Mutating a nanobody against a bacterial NTF2 family protein

The target is a bacterial nuclear transport factor 2 (NTF2) family protein, or possibly one domain of it: MDPLARLTALADIANLVARRCRSLDAQDWDGYAACHTSDVVSWAIGSEQGVEEPTRGIEAVVAFLREQLAGATTVHHVHSPEISLTTDATARGTWAMEDRLWWTADGQERWLHGFGHYEETYEKHDGHWLIASRRLVRTRVDRG

Starting nanobody, numbered sequentially along the chain: EVQLVESGGGLVQAGGSLRLSCVASGITFRRSLMAWYRQPPGNERDWVATIGGGITKYADSVKGRFTVSRDNAKNTLYLQMNSLEPEDTATYYCWDWWDDIWGQGTLVTVSS

In silico complex, binder last:
């Protein structure tokens, strides 16, 4: 693969993932959906938490997130990517990530601070990269 | 504070049915991402079913036989268990993802 084309793909995938995190935290569900293939495969929580069957399709993923995050404030930050092109139009990536969630329960603010990695695949469609699969692998969750 | 209390366990013959209940007390049952787990005698806790956010998921060993549901007005999670087999014998626990809270469990014994 041409080195410039490779570097451009890595930069475009990094921007894609950053845009997904921003759209998620803004609860911009149209923007969130636009980051993914229509047939995206997503584990709603980490597979180590017992949910072995993924959610399939971007409409179902958005419906789940919209319900679970309603009324919450979220911050999702990702960093330290390891991105590999598998073909000119396919790639995979592992991102260190952390999230912080706040919500109200019984008149009290509750919070969650999670740590882990996203394991993802990407597909290039009509000249732009989309997220095709996503699994969150949790290493730690703090709550209060 | 979220507290979870399971009930409905008991002795049942193979092929029979039971319905388990998990009554939750706490903040926002609508938000809850909840699951059933089971611990067979002398074994580790295994995932059974999950419900929340408009989804339900099942372990392969229970698909078609078990149904998870909830009644938000009663803050109650249910597990309908049909076509029970001796391998379903376990203590069944409910669990809430948001608060990482487990119930105390209810014992189900399926006799052959």
């Amino acid at each position: 693969m041409d080195p410039l084309a490779r570097l451009t793909a890595l930069a475009d995938i990094a921007n894609l993932v950053a845009r997904r995190c921003r759209s998620l935290d803004a609860q911009d569900w149209d923007g969130y959906a636009a980051c993914h293939t229509s047939d995206v495969v997503s584990w709603a929580i980490g597979s180590e938490q017992g949910v072995e069957e993924p959610t399939r399709g971007i409409e179902a993923v958005v419906a789940f997130l919209r319900e679970q995050l309603a009324g919450a404030t979220t911050v999702h930050h990702v960093h330290s990517p390891e991105i590999s092109l598998t073909t000119d139009a396919t790639a995979r990536g592992t991102w260190a990530m952390e999230d912080r969630l706040w919500w109200t329960a019984d008149g009290q603010e509750r919070w969650l601070h999670g740590f882990g990695h996203y394991e993802e695949t990407y597909e290039k469609h009509d000249g732009h990269w989309l997220i095709a699969s996503r699994r969150l692998v949790r290493t730690r969750v703090d709550r209060g | 504070e979220v507290q979870l209390v399971e009930s409905g366990g008991g002795l049942v013959q193979a092929g029979g049915s039971l319905r388990l209940s998990c009554v939750a007390s706490g903040i926002t049952f609508r938000r809850s991402l909840m699951a059933w787990y089971r611990q067979p005698p002398g074994n580790e806790r295994d995932w059974v079913a999950t419900i929340g956010g408009g989804i339900t998921k099942y372990a392969d060993s229970v698909k078609g036989r078990f149904t998870v549901s909830r009644d938000n007005a009663k803050n109650t999670l249910y597990l309908q268990m049909n076509s029970l087999e001796p391998e379903d014998t376990a203590t069944y626990y409910c669990w809430d993802w948001w608060d990482d809270i487990w119930g105390q469990g209810t014992l189900v014994t399926v006799s052959s």

All structures and binding effects here come from a model, and experiments might show something different.

1. What does G54->S/D99->Y, in the nanobody's CDR2 and CDR3, do to the starting design? This variant is predicted to bind more tightly and becomes the incumbent. Position 54 gives up a backbone hydrogen bond to target E67. At 99, a salt bridge with target R110 gives way to tyrosine lying against that arginine, and binder W98 gains contact with target L69. Better packing may outweigh the lost polar bonds, but neither mutation can be credited alone.

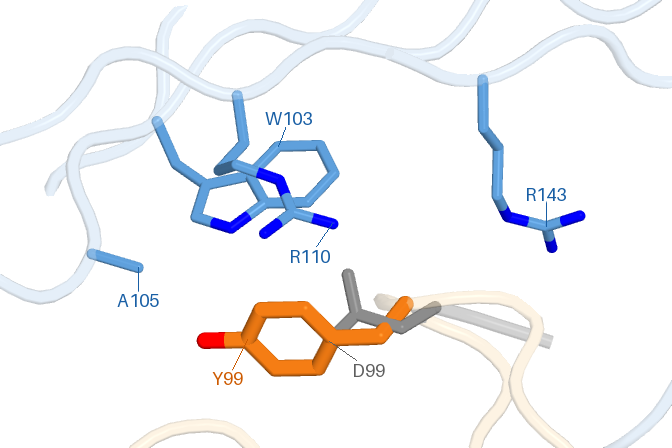
D99->Y near target W103, A105, R110 and R143, with the old side chain gray, the new one orange and target residues blue. Here and below, any dashes link polar atoms that lie close in one sampled model; the text goes by what most predictions agree on, which may be fewer bonds.

2. How does S32->D/T50->I, in CDR1 and CDR2, compare? The pair is predicted to be harmful and is dropped. I50 reaches target I45, but position 32 loses its backbone hydrogen bond to target Q68. Binder R31 gains contact with target E67 while leaving W103, and binder W47 and W98 lose packing. One new hydrophobic contact apparently cannot offset this disturbance, whichever mutation causes it.

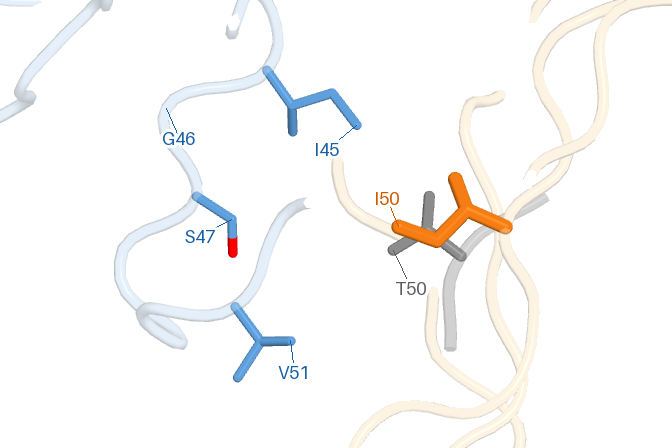
T50->I with target I45, G46, S47 and V51.

3. Does I55->L in CDR2 matter? Yes, it gives a better predicted binder, the new incumbent. Isoleucine rests against target F64, while leucine touches both F64 and T55. Nearby, binder K57 moves a hydrogen bond from the backbone of target P54 to that of E53. Leucine branches farther from the main chain, which may suit this patch's shape.

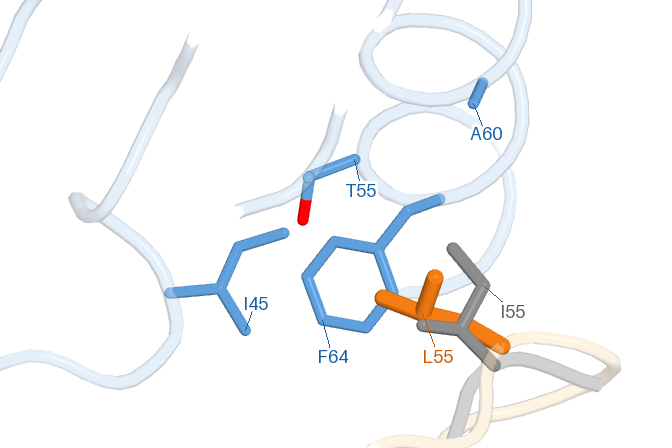
I55->L with target I45, T55, A60 and F64.

4. What happens with W98->F in CDR3? The variant is predicted to bind much more weakly, so W98 stays. Tryptophan hydrogen-bonds to target Q68 and nestles among Q68, L69, L101 and W103. Phenylalanine touches Q68 and L101 and makes a backbone hydrogen bond to target R143, but the nanobody adopts another pose. The smaller ring, lacking an NH donor, seems unable to anchor the original arrangement.

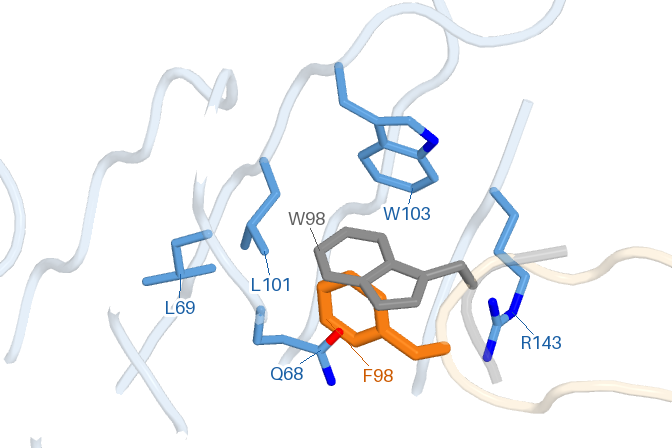
W98->F with target Q68, L69, L101, W103 and R143.

5. And W97->M, also in CDR3? It is predicted to be very harmful and is discarded. W97 lies against target L112, hydrogen-bonds to E48 and binds R143 through its backbone. With methionine the model cannot place the nanobody reliably, so the new contacts are unknown. A flexible chain may be a poor substitute for a broad, rigid ring.

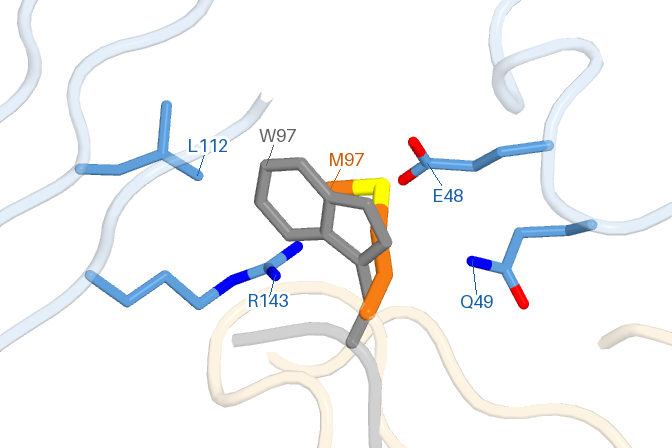
W97->M with target E48, Q49, L112 and R143.

6. What is the effect of Y58->F in CDR2? This is a poorer predicted binder, and the incumbent stands. Y58 makes a backbone hydrogen bond to target E53, which F58 only grazes. Binder K57 also trades its hydrogen bond to target T55 for one to the P54 backbone. The contacts do not explain why removing a side-chain hydroxyl disturbs a backbone bond.

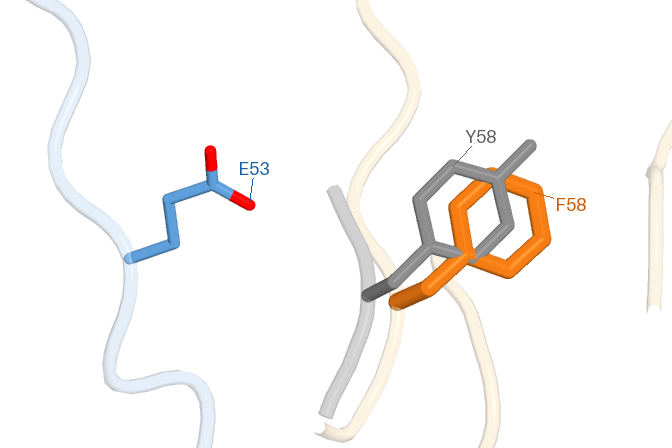
Y58->F with target E53.

7. How does G26->R/G53->D, in CDR1 and CDR2, fare? A far poorer predicted binder results, and both glycines stay. G26 only brushes target D106, while G53 forms a backbone hydrogen bond to target E67. The variant has no dependable modelled pose. Aspartate could crowd and repel E67, though the arginine may also contribute.

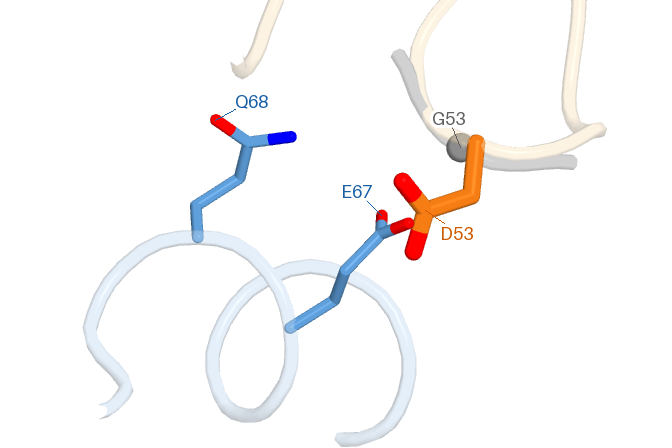
G53->D with target E67 and Q68, the variant laid onto the earlier design's pose.

8. What follows from K57->L in CDR2? The mutation is predicted to be helpful and joins the incumbent. Lysine lies along target E53 and hydrogen-bonds to its backbone and to T55. Leucine retains only the packing, and binder W97 loses its hydrogen bond to target E48. The contacts alone do not explain the gain, though leucine may cover this surface with less cost in shed water and lost flexibility.

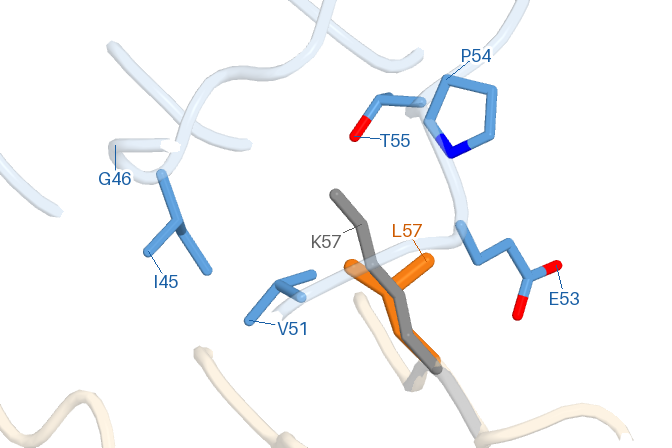
K57->L with target I45, V51, E53, P54 and T55.

9. Where does R31->Y/L57->V, in CDR1 and CDR2, lead? The variant is predicted to bind far more weakly and is set aside. R31 hydrogen-bonds to the backbone of target Q68 and A70 and leans on W103, whereas tyrosine merely rests on A70. The shorter V57 scarcely reaches target E53, and binder W47 and Y58 lose contacts with target E52 and E53. Binder Y99 gains a hydrogen bond to target W103, but either mutation could account for the decline.

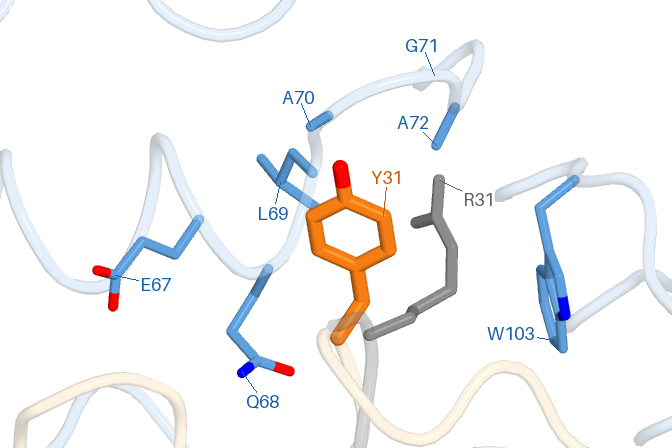
R31->Y with target Q68, A70 and W103.

10. What does L55->K do in CDR2? It is predicted to be strongly harmful, so leucine remains. Lysine exchanges packing against target T55 and F64 for a hydrogen bond to the P54 backbone. Binder L33 also leaves F64, and framework Y37 and W47 lose contacts, despite gains by binder L57 and Y99. A charged tip probably serves this largely nonpolar patch poorly.

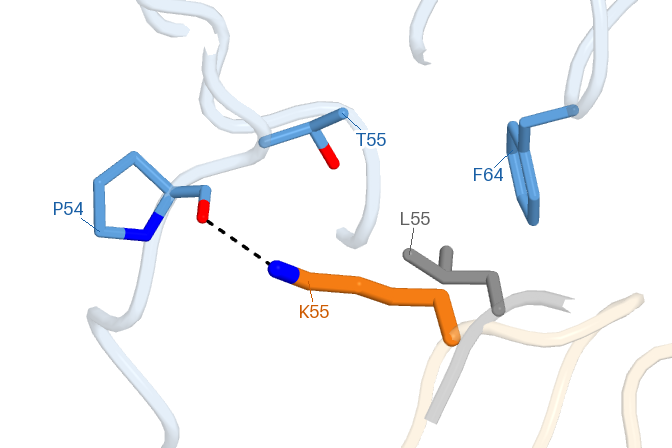
L55->K with target P54, T55 and F64.

11. How about W98->D in CDR3? This makes a much poorer predicted binder and is not kept. Aspartate still touches target W103 but loses Q68, L69 and L101, and its backbone hydrogen bond goes to target R110 instead of R143. Binder S54 gains a bond to target E67, while binder R31 loses its bond to A70. A small charged group likely leaves the hydrophobic site underfilled.

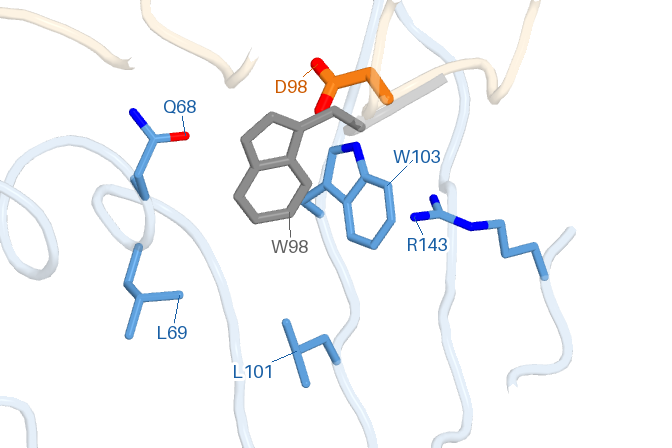
W98->D with target Q68, L69, L101, W103 and R143.

12. What comes of G52->F/Y99->W, in CDR2 and CDR3? The pair is predicted to be very harmful, leaving the incumbent in place. G52 sits just within reach of target F64, E67 and Q68, and Y99 lies against target A105 and R110. No trustworthy pose emerges for the variant. There may be no room for a ring at 52, but the larger residue at 99 cannot be ruled out.

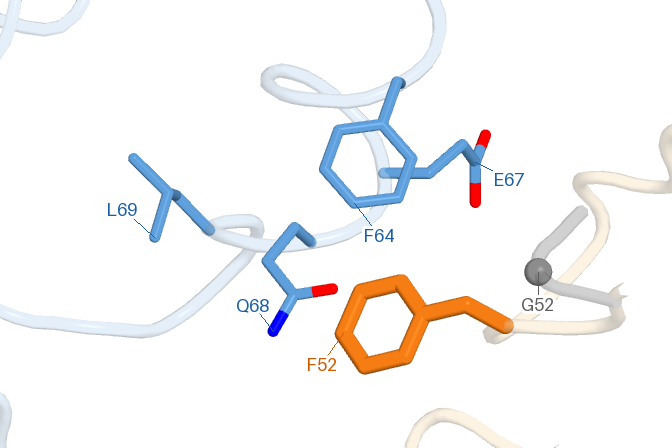
G52->F with target F64, E67, Q68 and L69.

13. What about L55->A in CDR2? The variant is predicted to bind much more weakly and is dropped. Alanine touches target E53 instead of T55 and F64, and the nanobody shifts. Some contacts appear elsewhere, but binder L33 loses target F64, and binder R31 loses W103 and its bond to A70. Together with the lysine result, this suggests that position 55 needs both bulk and nonpolar character.

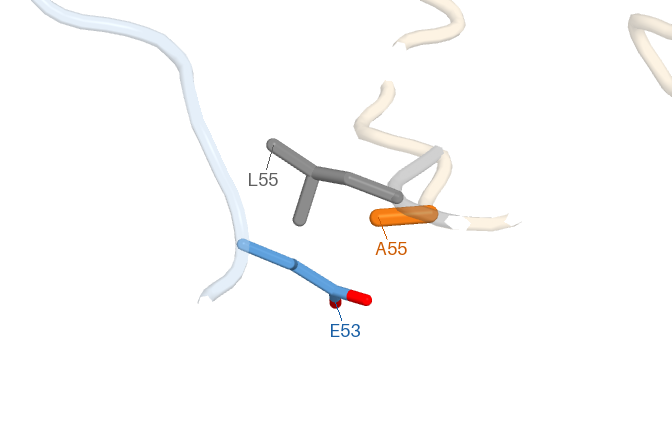
L55->A with target E53, the old binder laid onto the new pose.

14. How does W98->V in CDR3 turn out? It is a poorer predicted binder, so tryptophan stays. Valine retains target W103 and the backbone bond to R143 but loses Q68, L69 and L101, and binder R31 leaves W103. Binder W97 gains contact with target L101 and W103, which may explain why the loss is milder than with phenylalanine or aspartate.

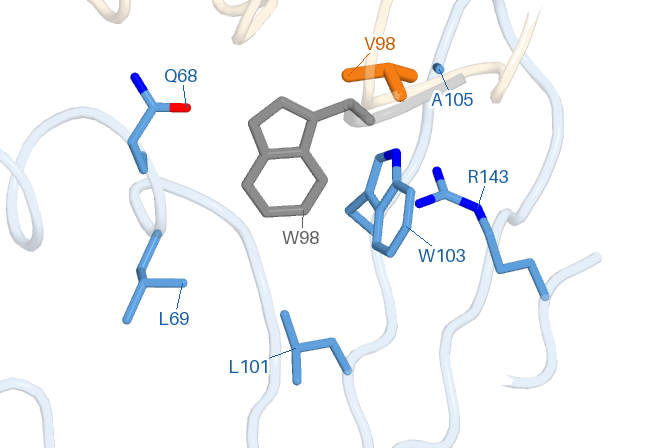
W98->V with target Q68, L69, L101, W103 and R143.

15. What does R31->E in CDR1 bring? The mutation is predicted to be severely harmful and is discarded. Glutamate hardly meets target Q68, losing arginine's hydrogen bonds to the Q68 and A70 backbone and its contact with W103. Binder Y99 also leaves target A105. The likely reason is that backbone carbonyls need donors, which arginine offers and a carboxylate cannot.

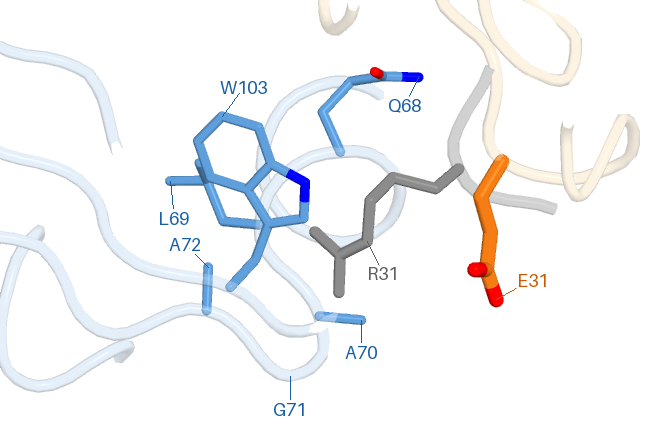
R31->E with target Q68, A70 and W103.

The best design is variant 8, carrying G54->S/I55->L/K57->L/D99->Y. It has a confidently modelled interface and is predicted to bind far more tightly than the starting nanobody: EVQLVESGGGLVQAGGSLRLSCVASGITFRRSLMAWYRQPPGNERDWVATIGGSLTLYADSVKGRFTVSRDNAKNTLYLQMNSLEPEDTATYYCWDWWYDIWGQGTLVTVSS

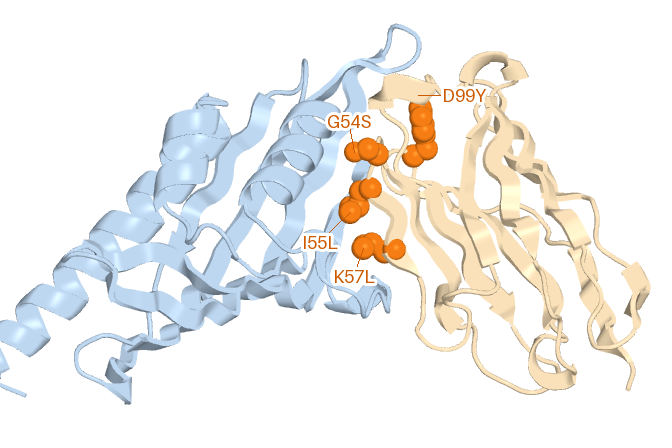
The final complex, target pale blue and nanobody pale orange, with side chains that differ from the start as orange spheres.

For this target, the predictions favor tryptophan at binder 98, among target Q68, L69, L101 and W103, and at binder 97, against target L112. They favor arginine at 31 to bond with the target backbone, leucine at 55 on target T55 and F64, and leucine at 57 with tyrosine at 58 beside target E53. S54 and Y99 are supported only as a pair. Binder L33, Y37, W47 and W95 add contacts, and binder K63, R70 and D100 form salt bridges with target E53, E67 and R143 respectively, though none was varied.

The predictions argue against shrinking either CDR3 tryptophan at 97 or 98, making 55 small or charged, or putting an acid at 31. Less certainly, since they were changed only in pairs, they favor keeping the glycines at 52 and 53.